The target is a NIPSNAP domain-containing protein from Burkholderiales, with the sequence: MIIDQRTYTIPTGLLRDFLSLYATEGRAVQIEHLGPCHGYYTTEVGELNQVVHLWAYEDMADREARRNALEADPRWLAYRRKAAAAGHVIRQSNALLKQVDFDVFTSE

The starting design is a 69-residue minibinder: SMEEEMARLLVKYRGFRDEAQARDNIKILRKSVGGDEAAFRAGMKRMAVAIAVRKGSEEARELLRKYLN

Computed backbone of the complex, before any changes:
Amino acid sequence: MIIDQRTYTIPTGLLRDFLSLYATEGRAVQIEHLGPCHGYYTTEVGELNQVVHLWAYEDMADREARRNALEADPRWLAYRRKAAAAGHVIRQSNALLKQVDFDVFTSE
Amino acid sequence: SMEEEMARLLVKYRGFRDEAQARDNIKILRKSVGGDEAAFRAGMKRMAVAIAVRKGSEEARELLRKYLN
């Protein structure tokens, strides 16, 4: 299992507008294609006006297939155009993380 | 019901932790279409088809036949 940890930076003053548009027009479509979100957060201390959200995949091929289906969905494209026109996300990054299986390290 | 059966499939095949989380996702779908029942059923059908095809699930095929044909 891999985790895609995604970080978006949003202009000061637009975080509520971003979350409102996402909640009403993007979230259901994203969950339909990617499955459950493994966490969706805002930063409380540190670099403010960011969201951090996590998505789980079986492997890289699964991630590619599900993200391709999402990126081809007209509902997602319409949401992305609105968010882009509003300037909601000015920077994004991700980290692909592997889950640790501690049983591998404790078997004797 | 269709929603109860779909919730079980979402747990079994789509990585949902439990049926409560899966039911919350179904509510998210229903809210996203503003009470449009045809659009809600279309979303349920898309999810069931994806499970039937990508996971080879006979349970999902039966849900499609029973509720969404």

The site centres on a target helix bearing R27, A28, I31, E32 and H33, followed by a loop containing G35 and P36. Nearby lie the acidic E58, D59 and D62 and the basic R66 and R75. Every structure and outcome described here reflects a computed view of the interface, not a laboratory measurement. Each variant is compared with its parent sequence, the best design up to that point.

## Variant 1: R14->D and R46->Q

Binder R14, in a loop, hydrogen-bonds to the backbone of target E32 and H33, while R46, in helix 3, rests against E32 and forms a salt bridge with it. In the R14->D, R46->Q variant, predicted recognition of the target is poorer. No reliable pose emerges. Either lost arginine could be responsible, and both substitutions are discarded.

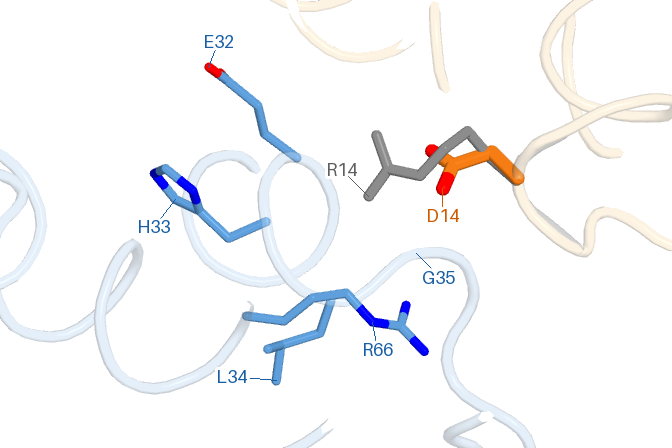
R14->D overlaid on the parent pose, with the old side chain gray, the new one orange, and target E32, H33, L34, G35 and R66 blue. These views use one predicted model apiece and draw its polar contacts as dashes; the text counts only contacts that most of the models share.

## Variant 2: N25->F

Binder N25, in helix 2, lies against target I31. In terms of predicted binding, the N25->F variant is improved. The ring contacts target A28, I31 and E32, and binder F16 also reaches I31, although R46 loses its packing against E32. Phenylalanine probably covers this largely nonpolar patch better than a small amide can. F25 is carried forward.

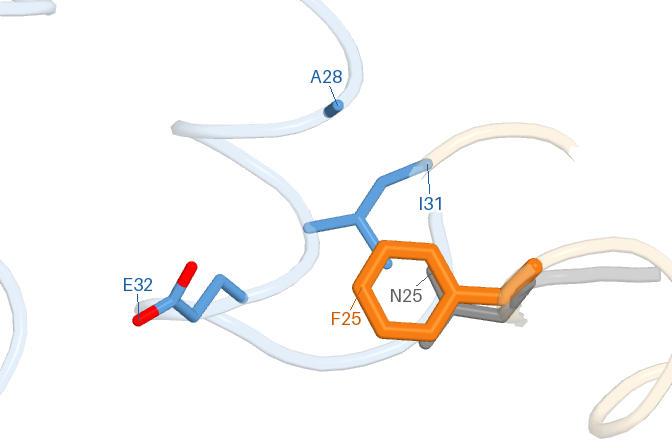
N25->F beside target A28, I31 and E32.

## Variant 3: R46->L

Binder R46 still forms a salt bridge with target E32, close to the like charge of target R75. For the R46->L variant, binding is expected to deteriorate sharply. The binder cannot be placed with confidence, suggesting that the E32 carboxylate needs a polar partner, which leucine cannot supply.

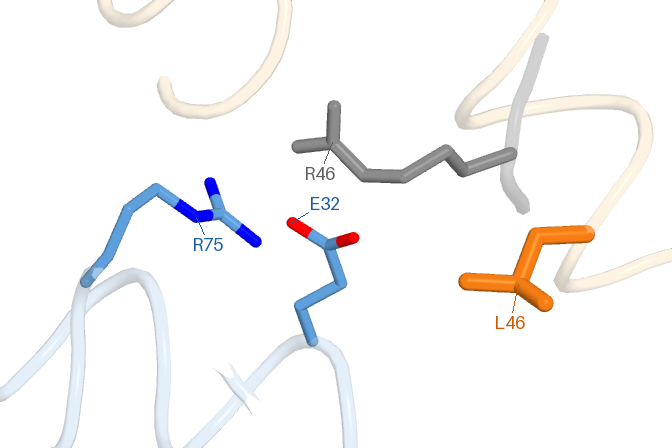
R46->L with target E32 and R75.

## Variant 4: R14->P

R14->P removes the binder arginine that bonds to the backbone of target E32 and H33. Against the parent sequence, the predicted binding advantage goes to the parent. Proline only grazes target P36 and R66, and binder R54 now approaches the like charge of R66. Proline's inability to donate hydrogen bonds is a likely cause.

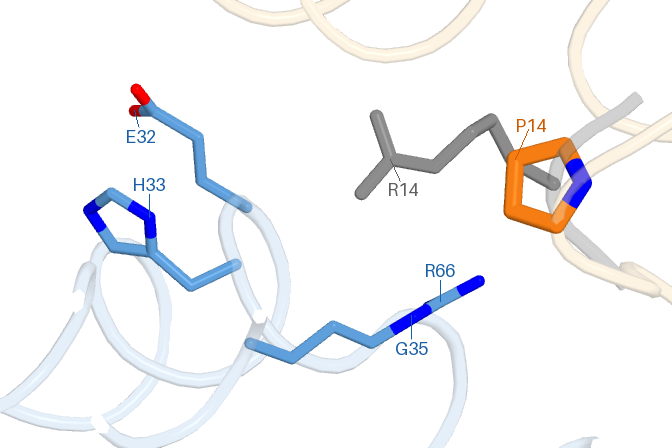
R14->P near target E32, H33, G35 and R66.

## Variant 5: R46->F

R46->F puts an aromatic ring in place of the binder's charged partner for target E32. Swapped into the parent sequence, it severely impairs modelled binding. No dependable arrangement of the complex is found. As with leucine, nonpolar bulk appears to be no substitute for a polar contact.

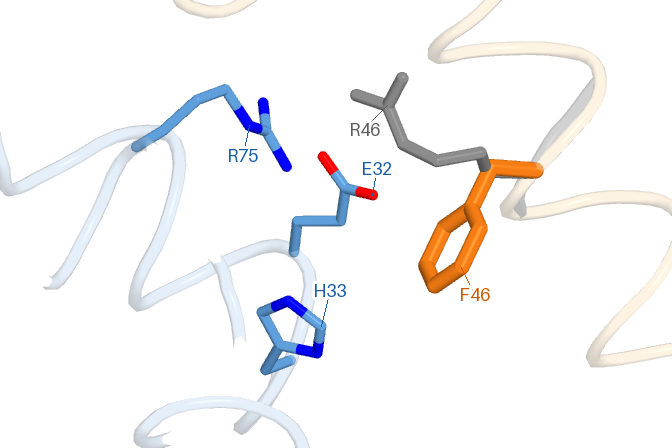
R46->F overlaid on the parent pose, with target E32, H33 and R75.

## Variant 6: S32->W and M47->Y

Binder S32, in helix 2, lightly brushes target A28, and M47, in helix 3, rests on target E32. In the S32->W, M47->Y variant, predicted recognition is much poorer. The pose becomes uncertain. One or both large rings may crowd the target helix, but their effects cannot be separated.

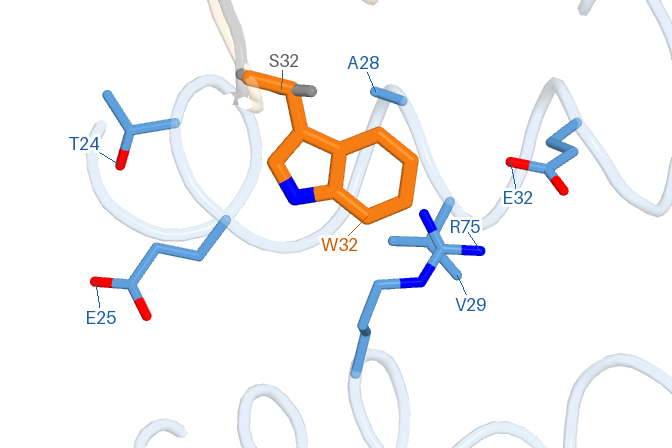
S32->W overlaid on the parent pose, with target T24, E25, A28, V29, E32 and R75.

## Variant 7: R46->Q

R46->Q, now made alone, exchanges the binder arginine paired with target E32 for a neutral amide. In computed binding, the variant is greatly impaired. It has no well-defined pose, so polarity alone seems insufficient here, and the charge or placement of the donor group probably matters.

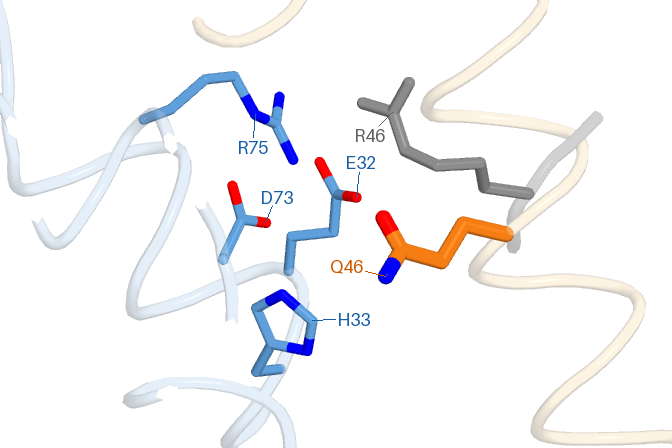
R46->Q among target E32, H33, D73 and R75.

## Variant 8: I28->L

Binder I28, in helix 2, sits against target A28. For the I28->L variant, binding is predicted to improve. Leucine keeps that contact and also reaches target R27. Moving the branch point one carbon outward plausibly fits the same nonpolar volume more closely to the target helix. L28 joins F25 in the parent sequence.

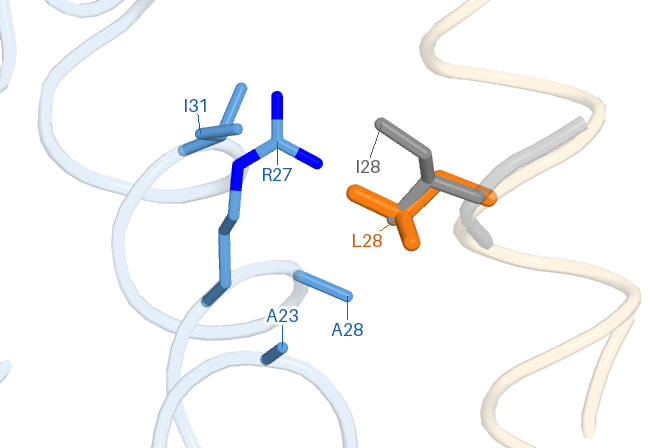
I28->L beside target A23, R27, A28 and I31.

## Variant 9: R46->N

R46->N places a short amide where the binder forms its salt bridge to target E32. Compared on predicted binding, the parent sequence has the advantage. N46 hydrogen-bonds to E32, while binder Q21 loses its contact with target P36. The neutral bond seems to preserve the pose without fully replacing the charge pair, and R46 stays.

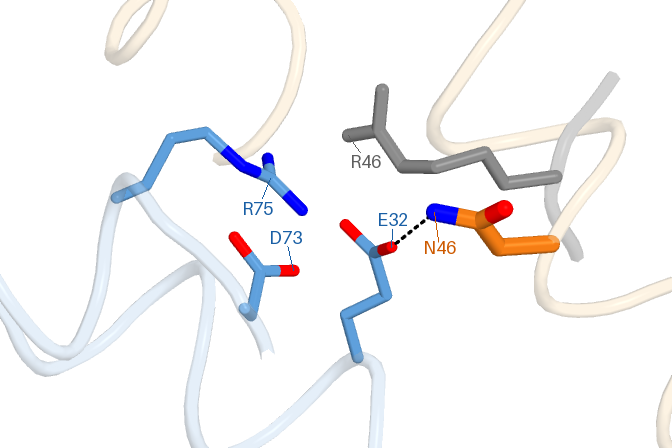
R46->N with target E32, D73 and R75.

## Variant 10: G15->V

Binder G15, in the loop, makes only marginal contact with target P36. Introduced into the parent sequence, G15->V greatly weakens predicted binding. No trustworthy pose remains. Valine may lack room beside the target loop, or may resist a backbone conformation that glycine allows.

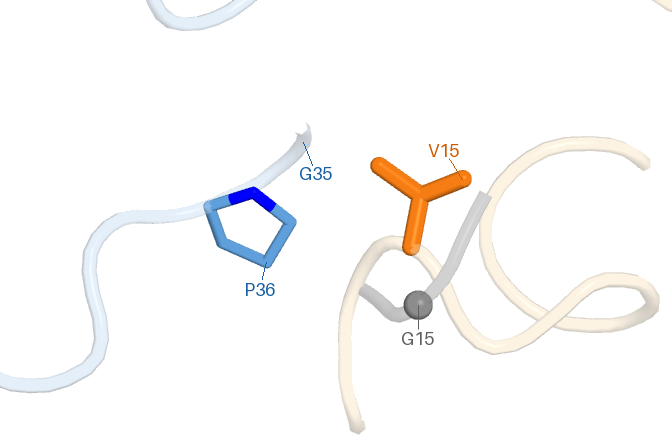
G15->V overlaid on the parent pose, with target G35 and P36.

## Variant 11: S32->N

Binder S32 lies just within reach of target A28. In the S32->N variant, modelled recognition of the target is poorer. Asparagine only skims target T24 and A28, and binder L28 loses its contact with target R27. The larger residue may disturb neighbouring packing while adding little itself.

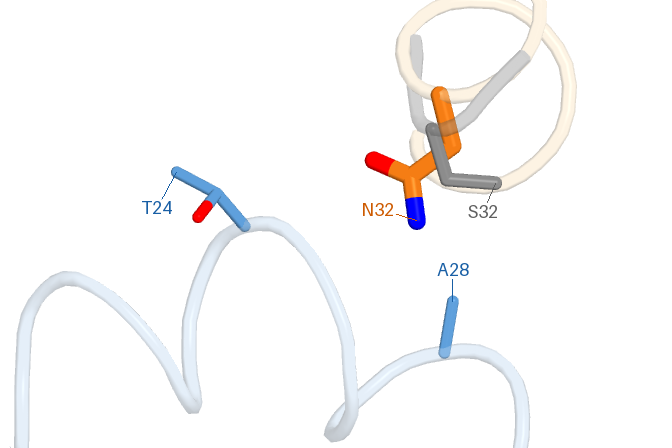
S32->N near target T24 and A28.

## Variant 12: R46->N and K55->H

Binder R46 and K55, both in helix 3, form salt bridges with target E32 and E58, respectively. In predicted binding, the R46->N, K55->H variant is improved. N46 hydrogen-bonds to E32 and H55 scarcely meets E58, while binder R54 now pairs with E58 and D59 and lies against target D62. Binder Q21 and L28 lose their contacts with target P36 and R27.

Because R46->N alone is unfavourable in the same parent, K55->H appears to make the difference, at least alongside N46, perhaps by leaving the acidic patch to R54. Both substitutions are carried forward.

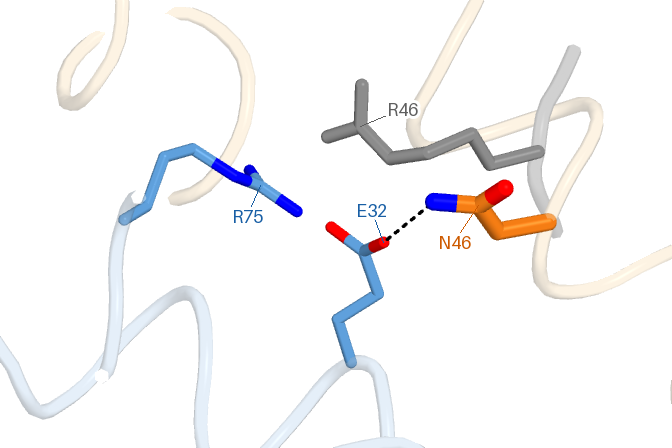
R46->N in the double variant, with target E32 and R75.

## Variant 13: G43->S

Binder G43, in helix 3, has little contact with target E32. For the G43->S variant, binding is expected to improve. Serine hydrogen-bonds to both target E32 and R75. A hydroxyl can donate and accept at once, which probably suits it to these oppositely charged neighbours. S43 enters the parent sequence.

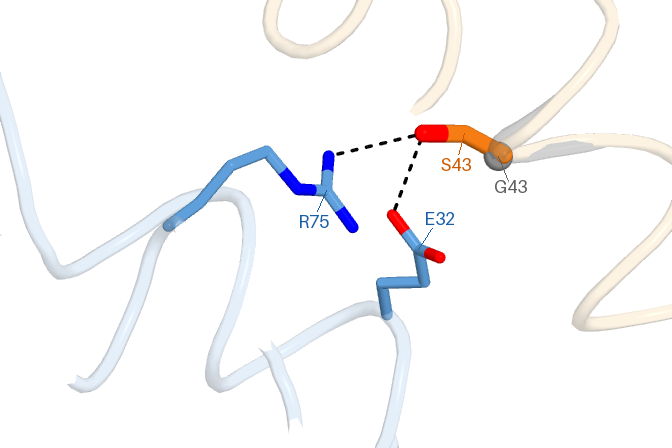
G43->S beside target E32 and R75.

## Variant 14: N46->R

N46->R restores arginine where the binder's asparagine hydrogen-bonds to target E32. Against the parent sequence, predicted binding is roughly a tie. The salt bridge returns, as does the proximity to target R75, and binder F16 gains contact with target G35. Attraction and repulsion may partly cancel, and the charge may matter less with S43 present. N46 is retained.

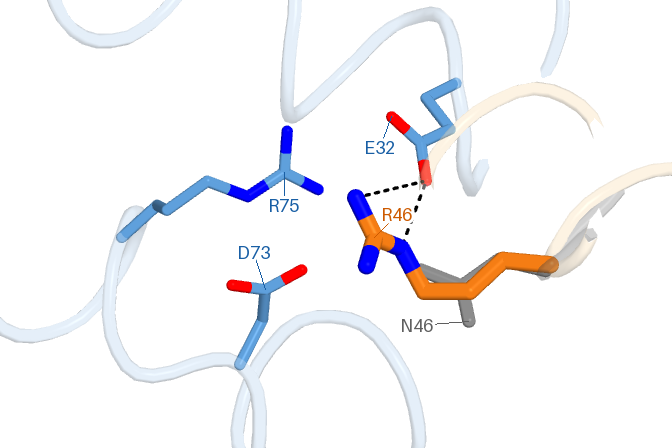
N46->R with target E32, D73 and R75.

## Variant 15: M6->L and R14->L

Binder M6, in helix 1, has no consistent target contact, whereas R14 bonds to the backbone of target E32 and H33. Swapped in together, M6->L and R14->L severely impair predicted binding. L6 likewise makes no stable contact, L14 rests on target G35, and binder R54 loses its interactions with target E58 and D62. The missing backbone bonds are the likelier cause, although neither substitution is tested alone.

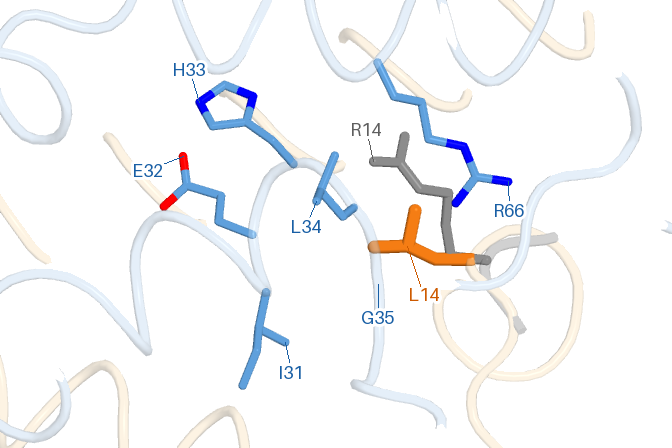
R14->L among target I31, E32, H33, L34, G35 and R66.

## Variant 16: S43->V

Binder S43 links target E32 and R75 through hydrogen bonds. In the S43->V variant, computed recognition is far poorer. Valine lies against E32 without bonding to either residue, and binder N46 also loses its bond to E32. A branched nonpolar group seems to break up this small polar network.

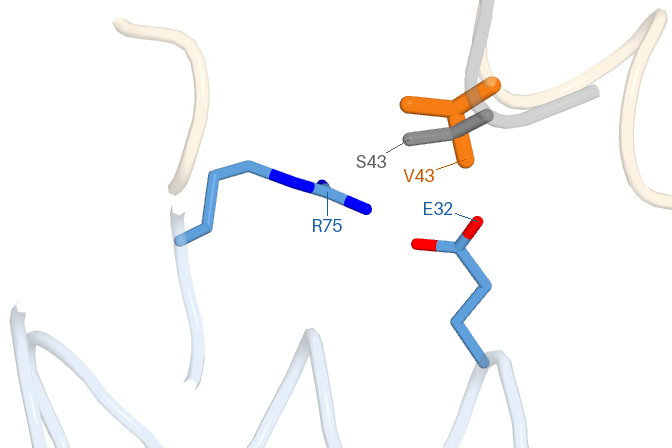
S43->V beside target E32 and R75.

## Variant 17: G15->T

G15->T adds a polar, branched side chain where the binder loop just meets target P36. In terms of expected binding, the variant is heavily impaired. Its placement on the target is unresolved. Threonine resembles valine in shape, so their shared outcome points to bulk or backbone geometry more than polarity.

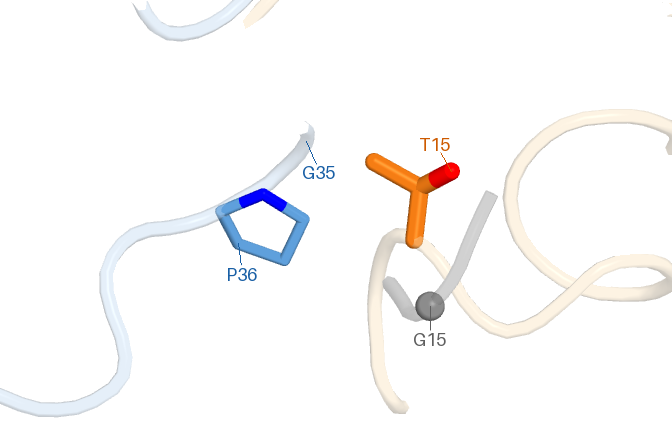
G15->T overlaid on the parent pose, with target G35 and P36.

## Variant 18: R54->Y

Binder R54, in helix 3, forms salt bridges with target E58 and D59 and contacts D62. For the R54->Y variant, binding is predicted to deteriorate. Tyrosine keeps only the D62 contact, which suggests that this acidic patch rewards positive charge beyond simple surface coverage.

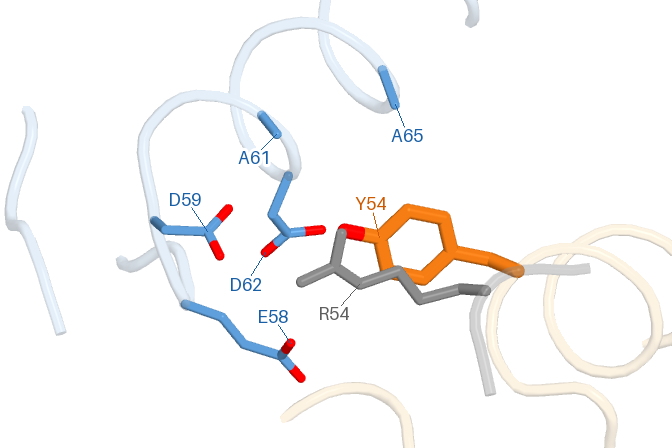
R54->Y among target E58, D59, A61, D62 and A65.

## Variant 19: R14->K and H55->K

R14->K and H55->K replace the binder arginine bonded to the backbone of target E32 and H33, and the histidine that grazes target E58. In predicted binding, the advantage lies with the parent sequence. K14 bonds only to H33. K55 regains its salt bridge with E58, while binder R54 loses E58 and D62. Lysine may be a poorer backbone partner at position 14 and a competitor of R54 at position 55, but the two effects are not separated.

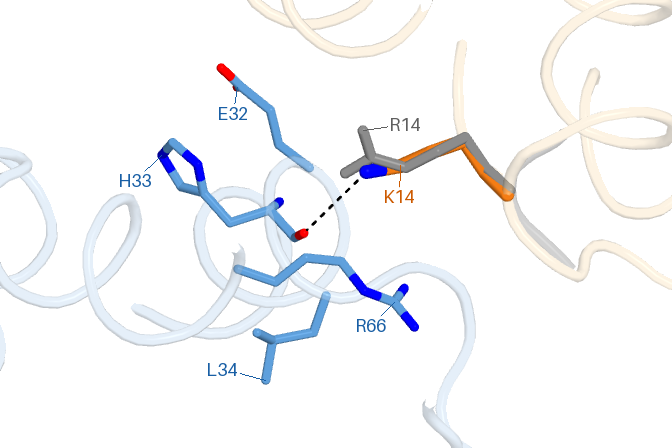
R14->K near target E32, H33, L34 and R66.

## The resulting design and the preferences of the site

The best design is variant 13, which carries N25->F, I28->L, G43->S, R46->N and K55->H. It ranks far above the starting design, and its interface is predicted with confidence.

Its sequence is: SMEEEMARLLVKYRGFRDEAQARDFIKLLRKSVGGDEAAFRASMKNMAVAIAVRHGSEEARELLRKYLN

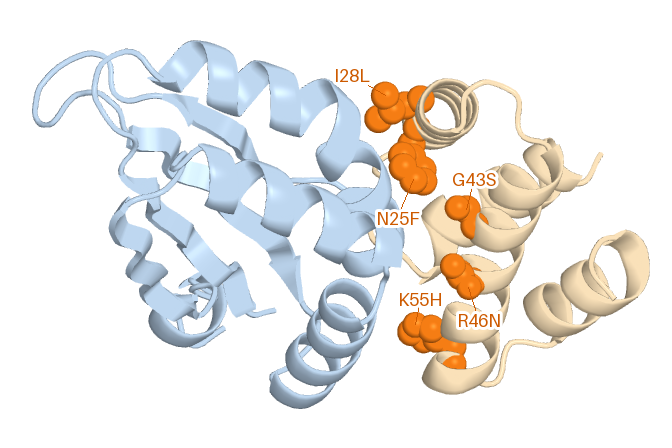
The final complex, with the target pale blue, the binder pale orange, and side chains that differ from the start as orange spheres.

The predictions favour a binder that surrounds target E32 with well-placed polar groups. Arginine at binder position 14 bonds to the backbone of E32 and H33, and every variant that replaces it fares worse, despite its proximity to target R66. Serine at 43 connects E32 with target R75 and outperforms glycine and valine. At 46, arginine is preferred in the earlier parents, while asparagine does about as well once S43 and H55 are present.

Beside this polar centre, the predictions favour nonpolar cover for target A28, I31 and P36, supplied by phenylalanine at binder position 25, leucine at 28 and the unchanged F16, with M47 resting against E32. At target E58, D59 and D62, they favour arginine at 54, which engages the patch more fully with histidine than with lysine at 55.

The changes to avoid, on this computed evidence, are branched residues in place of binder G15, leucine, phenylalanine or glutamine at 46, asparagine at 32, and paired large aromatics at 32 and 47. More generally, added packing is not predicted to compensate for losing the hydrogen bonds and salt bridges at this site.